The target is a bacterial small CPxCG-related zinc finger protein: MNRIDRAFDTRPDLEREWLQDNTWCDACGEADLGMTSPYEYEQDGRIYVEGQCRRCGRQVRSEVKVENAG

The starting antibody Fv, with each chain numbered sequentially, is: VH: EVQLVESGGGLIQPGGSLRLSCAASGFTVSKYWMSWVRQAPGKGLEWVSVITKRGRTTYADSVKGRFTISRDNSKNTLYLQMSSLRAEDTAVYYCARQYSLYMAYWGQGTMVTVSS VL: DIQMTQSPFTLSASVGDRVTITCRASQSIGNYLNWYQQKPGKAPKLLIYAASNLASGVPSRFSGSESGTDFTLTISSLQPEDFATYYCQQVYKVPWTFGQGTKVEIK

Backbone model:
Amino acid sequence: MNRIDRAFDTRPDLEREWLQDNTWCDACGEADLGMTSPYEYEQDGRIYVEGQCRRCGRQVRSEVKVENAG
Amino acid sequence: EVQLVESGGGLIQPGGSLRLSCAASGFTVSKYWMSWVRQAPGKGLEWVSVITKRGRTTYADSVKGRFTISRDNSKNTLYLQMSSLRAEDTAVYYCARQYSLYMAYWGQGTMVTVSS
Amino acid sequence: DIQMTQSPFTLSASVGDRVTITCRASQSIGNYLNWYQQKPGKAPKLLIYAASNLASGVPSRFSGSESGTDFTLTISSLQPEDFATYYCQQVYKVPWTFGQGTKVEIK
């Protein structure tokens, strides 16, 4: 339950857009619907961006990873 | 297998217009960020433009107002519409598929020559 | 615009040498820096992203590091297939600018 808040707004503008759009919503069962009200935190050595699904408003969370660079 | 094939380059006079195409296979263009990067003969790389998944477009200052990036999802193709062409636009033009802020997949390029 | 200054512009080295290429940003860019390799007549290939992460399929002899606004690409033991031109690129602020390139020639 311990989270370390991170400063999402210090990320470059286009990176913030990518992170807000690259989402999975369990409630809608659909990728890339996007999120609103993003906030970033670290928990157990992992970095997450969390917000509300643009379609249904339910919580969505993405892990920030770089290993999917292709 | 991801493939990107640019076409539409050629010789054009200053002030002319040209549309480049980037045909994509192995993925859906609209599900990725796509960029154009150019390289003048014997020179370095210059980023030109990006289109995001939501269709937001951003351009280098050197091409703003003259170039338009777009895509046609039914043809799985990225475009660069170029107008008011200048000699300094002479370059090989590459399209690239992005993941976040980096360009992991590139086409082989198409040559644009702007000369009188 | 953020200027990226690479050095050297050209270097010659022997197979097995440790090679270091430097890129300096004109302002702070965090770790928002990529490295690319380009061989003659070919498109660039991504080597390093976020200053220090190897792209998929890139040999472990390549590494990246940063100190302030100075970024370094290192090839720990140069191989014949590593002769190429190397570019850094900042992706902190649009326009995403590249360095001028460093040509590595094998002696």

All structures and effects described here are computed predictions, plausible but untested by experiment.

What happens with heavy T52E + Y99L, in CDR-H2 and CDR-H3? This mutant is predicted to bind more weakly, so the starting design remains the parent sequence. Heavy T52 hydrogen-bonds to target E17, whereas glutamate loses that bond and brings a negative charge near target E17 and D21. Leucine gives up heavy Y99's contact with target W18, and the antibody settles differently. Repulsion and lost packing may both contribute.

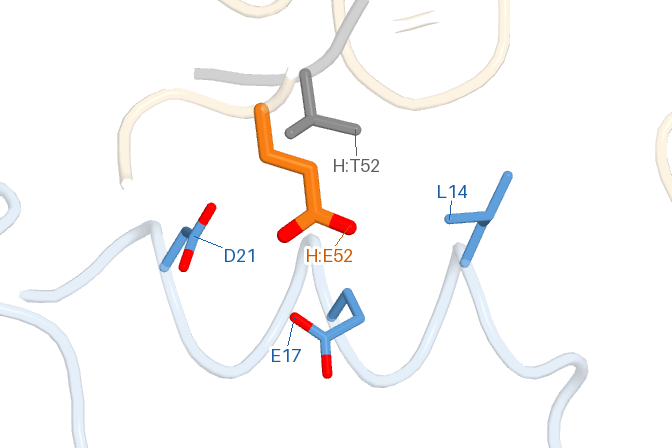
Heavy T52E is shown with target L14, E17 and D21, with the old side chain gray, the new one orange and target residues blue. These views use one predicted model apiece and draw its polar contacts as dashes; the text goes by what most predictions agree on, which may be fewer bonds.

How does heavy Y105H, at the end of CDR-H3, fare? Predicted binding is essentially unchanged, and the replacement is not kept. Tyrosine only grazes target G70, and histidine similarly brushes target E67 and N68, suggesting a peripheral position. Heavy L101 loses contact with target L14 at no evident cost.

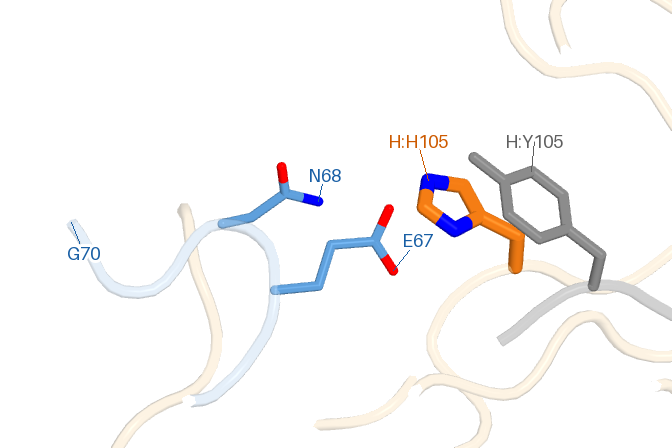
Heavy Y105H appears with target E67, N68 and G70.

What about heavy S100T + light Y32K, in CDR-H3 and CDR-L1? The pair is predicted to bind far more weakly and is discarded. In the parent sequence, heavy S100 rests against target W18, while light Y32 lies against target P12 and E15 and hydrogen-bonds to the latter. The mutant cannot be placed reliably, so its contacts are unknown. Losing the tyrosine is a plausible cause, though threonine may contribute.

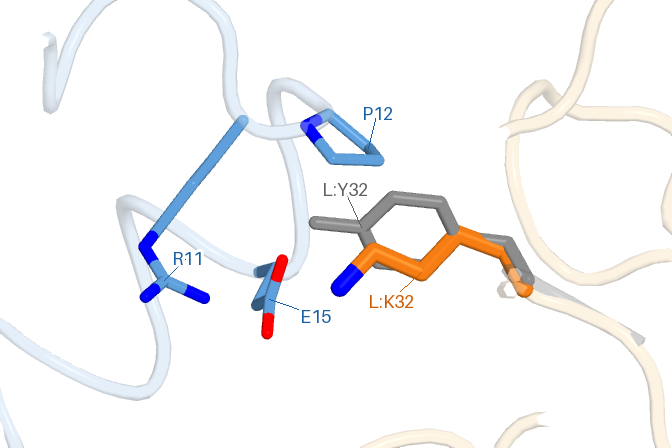
Light Y32K is overlaid on the parent sequence's pose, beside target R11, P12 and E15.

What does heavy R54Y + Y102I do in CDR-H2 and CDR-H3? Weaker binding is predicted, and the parent sequence stays. Tyrosine still touches target D21 and hydrogen-bonds to the backbone of target D32, but cannot reproduce arginine's salt bridge to D21. Heavy T52 also lets go of target E17, and heavy R56 of target D13. Heavy I102 merely trades one faint contact for another, so the lost polar interactions seem the likelier explanation.

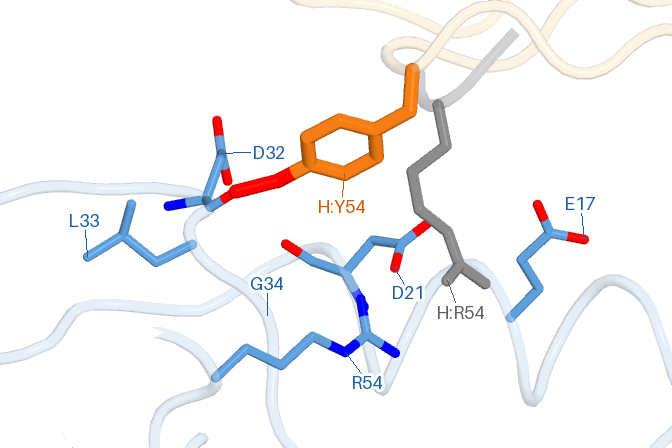
Heavy R54Y is drawn with target E17, D21, D32, L33, G34 and R54.

And if both replacements fall in CDR-H2, as in heavy T52H + R54K? This mutant, too, is predicted to bind more weakly and is dropped. Histidine loses threonine's hydrogen bond to target E17, and lysine leaves target D21 for the backbone of target D32. Heavy R97 gains a salt bridge to target E67, but the one between heavy R56 and target D13 disappears, along with some packing on target L14 and E15. Keeping a positive charge apparently does not suffice to preserve this network.

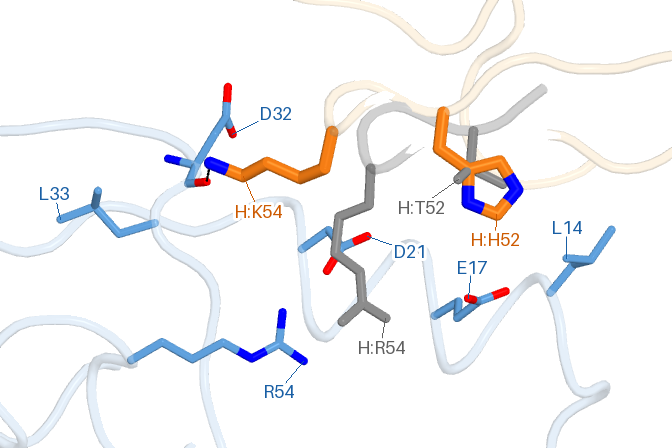
Heavy T52H + R54K is shown among target L14, E17, D21, D32, L33 and R54.

How does heavy K53R + S100N, in CDR-H2 and CDR-H3, compare? It is predicted to bind more tightly and becomes the parent sequence. Arginine retains lysine's salt bridge to target D32, though not its hydrogen bond to target N22. Asparagine stays against target W18 and reaches target E15 with a new hydrogen bond, a natural role for its amide. Heavy R54 and R56 also gain contact with target E17 and L14, respectively. The added bond may explain the gain, but neither replacement is tested alone.

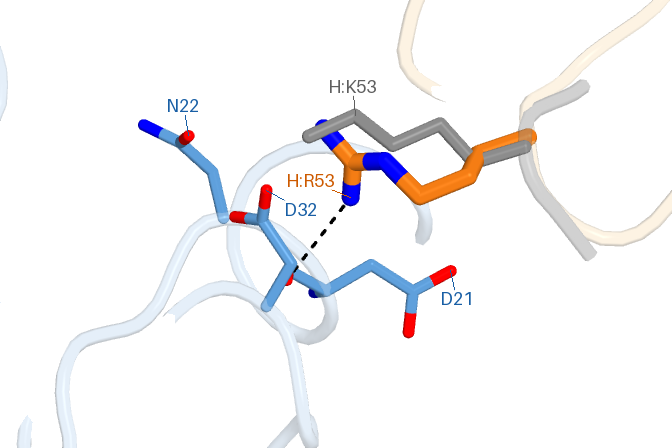
Heavy K53R appears beside target D21, N22 and D32.

What follows from heavy Y32H + R53Q, in CDR-H1 and CDR-H2? Tighter binding is predicted again, and both replacements are carried forward. Neither tyrosine nor histidine at heavy position 32 touches the target consistently. Glutamine exchanges the salt bridge to target D32 for a hydrogen bond to target N22. A positive charge thus seems unnecessary at heavy position 53, although these contacts do not reveal why the pair helps.

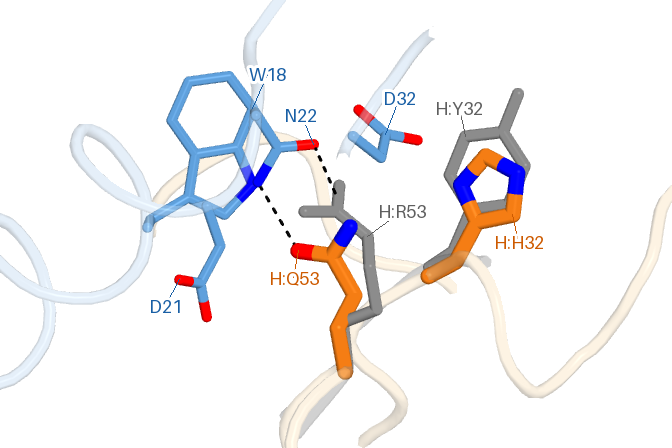
Heavy Y32H + R53Q is drawn with target W18, D21, N22 and D32.

Where does heavy Q98L + A104P, within CDR-H3, lead? The mutant is predicted to bind more weakly and is set aside. Heavy position 98 has no lasting contact before or after, while proline newly meets target A69 and G70. Heavy R54 finds the backbone of target L33 but loses its salt bridge to target E17, as heavy R56 does to target D13. The new contacts probably fail to repay those losses, and proline may also constrain the loop.

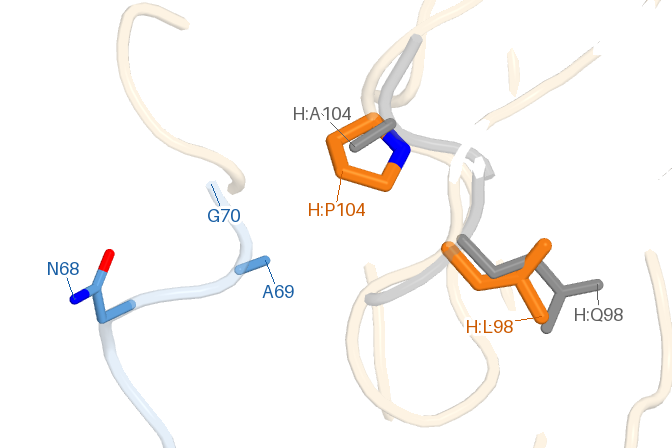
Heavy Q98L + A104P is shown with target N68, A69 and G70.

What is the effect of light Y49L + Y92A, in the framework and CDR-L3? Binding is predicted to stay about level, and the parent sequence is retained. Leucine takes over tyrosine's contact with target V66, whereas alanine scarcely reaches target P12, which light Y92 leans on. Heavy Y99 trades target E67 for A69, and heavy R56 leaves target L14. Neither light-chain ring appears essential, though opposing effects could cancel.

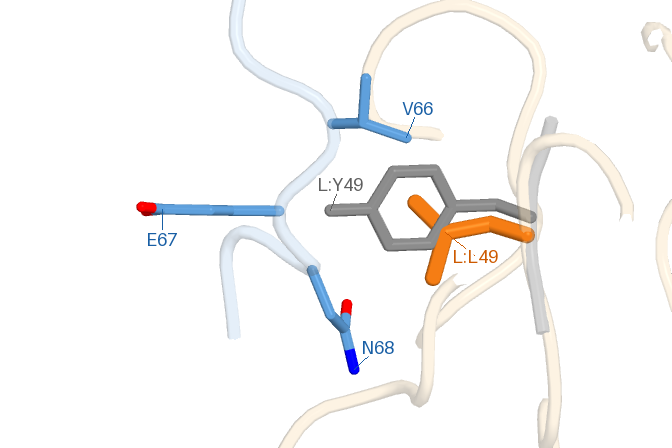
Light Y49L appears with target V66, E67 and N68.

How about heavy T58L + light Y32L, in CDR-H2 and CDR-L1? This combination is predicted to bind more weakly and goes no further. Heavy L58 makes fuller contact with target L14 than threonine does. Light L32 still meets target P12 but, lacking tyrosine's ring and hydroxyl, loses both the packing and the hydrogen bond with target E15. That loss probably outweighs the added hydrophobic contact.

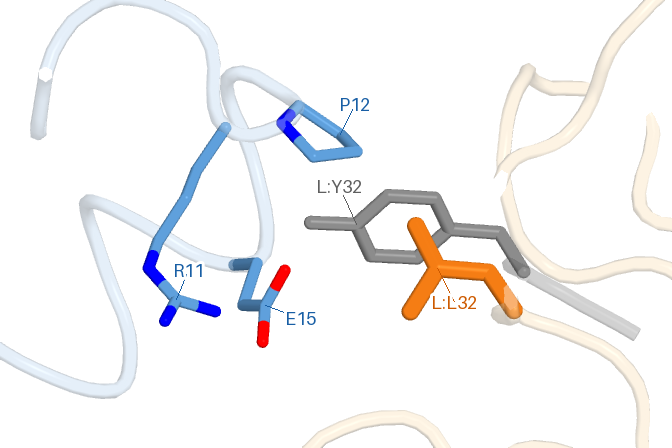
Light Y32L is drawn beside target R11, P12 and E15.

What does light Y92D do by itself in CDR-L3? The prediction is weaker binding, so tyrosine stays. Aspartate only skims target P12. Heavy L101 picks up contact there, and heavy Y99 with target A69, but heavy R54 and R56 lose their respective salt bridges to target E17 and D13. Since alanine is tolerated here alongside light Y49L, the likelier problem is added negative charge near an acidic surface, more than the missing ring.

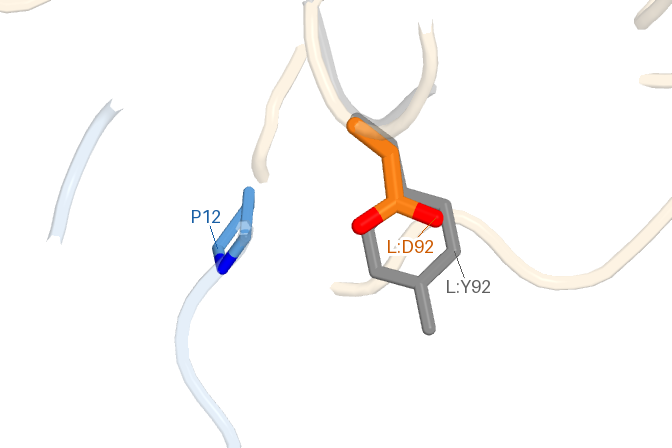
Light Y92D is shown next to target P12.

What comes of exchanging aromatic residues in CDR-H1 with heavy W33Y? This mutant is predicted to bind more tightly and takes over as the parent sequence. Tryptophan lies against target L14, E17 and W18. Tyrosine keeps the contacts with target L14 and W18 and adds hydrogen bonds to their backbone. Those bonds apparently more than offset its lost contact with target E17 and that of heavy R56 with target L14.

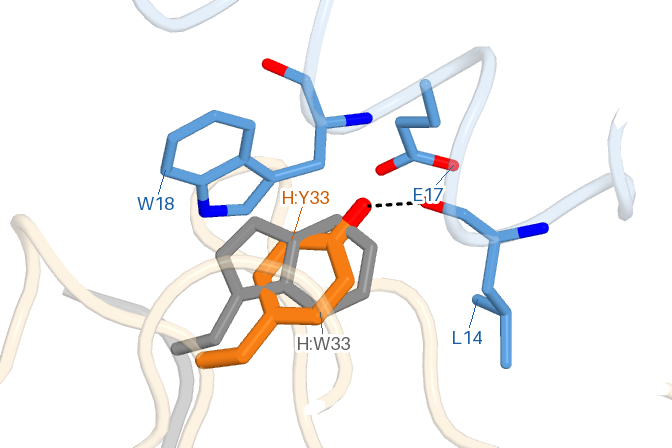
Heavy W33Y appears with target L14, E17 and W18.

How does the antibody respond to heavy Y33I + Y99H, in CDR-H1 and CDR-H3? It is predicted to bind more weakly, and both tyrosines are retained. Each new side chain still touches target W18, but isoleucine loses the backbone hydrogen bonds and the contact with target L14. Heavy T52 now meets that leucine, while light Y92 parts from target P12. The losses point toward heavy Y33I, without excluding a cost from histidine.

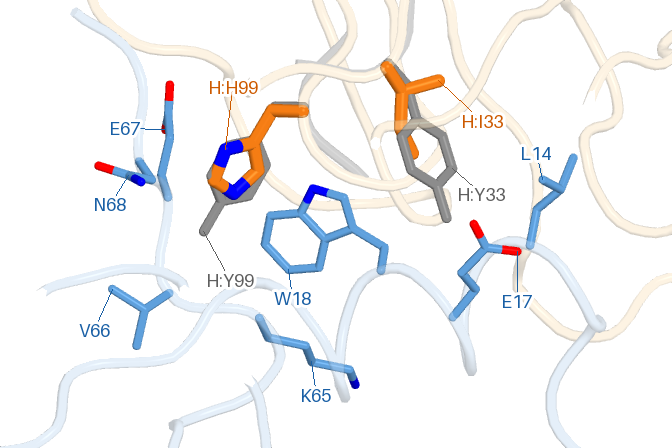
Heavy Y33I + Y99H is drawn with target L14, E17, W18 and K65 through N68.

What happens in CDR-L1 with light Y32G? Far weaker binding is predicted, leaving the parent sequence in place. At this stage light Y32 hydrogen-bonds to target R11 and E15 and rests on target P12 and E15, whereas glycine keeps only a glancing touch on P12. The antibody repositions, and heavy T52 and R54 lose contact with target E17. New hydrogen bonds from heavy Q53 and R54 evidently cannot compensate, suggesting that this tyrosine anchors the wider interface.

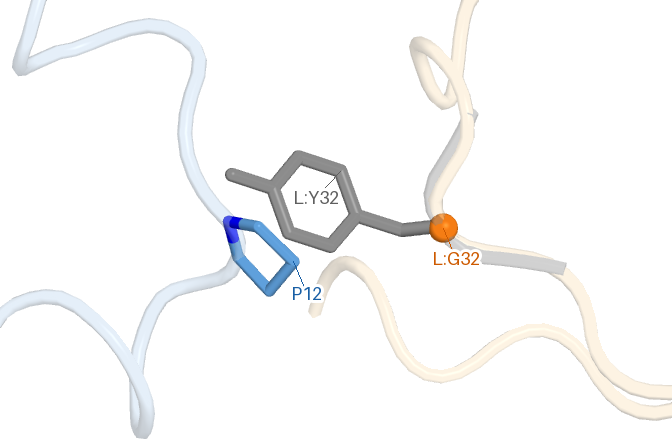
Light Y32G is shown near target P12, with the parent antibody overlaid on the mutant's pose.

And what of heavy R54K + light Y32L, in CDR-H2 and CDR-L1? The mutant is predicted to bind much more weakly and is not adopted. Lysine loses arginine's salt bridges to target E17 and D21 while remaining near the positive charge of target R54. Leucine keeps contact with target P12 but forfeits the hydrogen bonds to target R11 and E15. Stripping polar interactions from both chains may explain the size of the drop.

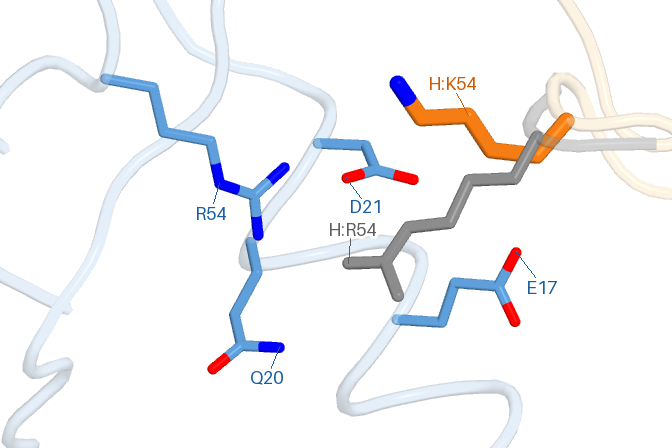
Heavy R54K appears among target E17, Q20, D21 and R54.

The best design overall carries heavy Y32H + W33Y + K53Q + S100N and the original light chain. It is predicted to bind far more tightly than the starting antibody, with a confidently modelled interface.

Its sequence is: VH: EVQLVESGGGLIQPGGSLRLSCAASGFTVSKHYMSWVRQAPGKGLEWVSVITQRGRTTYADSVKGRFTISRDNSKNTLYLQMSSLRAEDTAVYYCARQYNLYMAYWGQGTMVTVSS VL: DIQMTQSPFTLSASVGDRVTITCRASQSIGNYLNWYQQKPGKAPKLLIYAASNLASGVPSRFSGSESGTDFTLTISSLQPEDFATYYCQQVYKVPWTFGQGTKVEIK

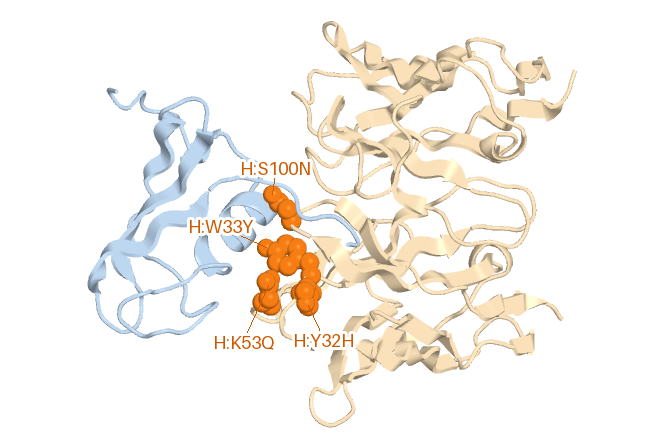
The whole final complex shows the target in pale blue, the antibody in pale orange and the side chains that differ from the start as orange spheres.

The predictions favor a binder that covers the target's helical L14 and W18 while supplying polar partners to the surrounding acidic residues. Tyrosine is preferred at light position 32, facing target R11, P12 and E15, and at heavy position 33, facing target L14 and W18. Both combine packing with hydrogen bonds, and both are supported by single replacements. Heavy Y99, heavy L101 and light W96 complete the hydrophobic cover.

Less directly, the predictions favor small, hydrogen-bonding heavy T52 beside target E17, and arginines at heavy positions 54 and 56 for target D13, E17 and D21. Neutral amides suit heavy positions 53 and 100, reaching target N22 and E15, respectively. Heavy position 105 and light positions 49 and 92 look more tolerant. The changes to avoid, by these predictions, are removing either key tyrosine, placing acidic residues at heavy position 52 or light position 92, and trading the salt bridges of heavy R54 and R56 for contacts at the edge of the site.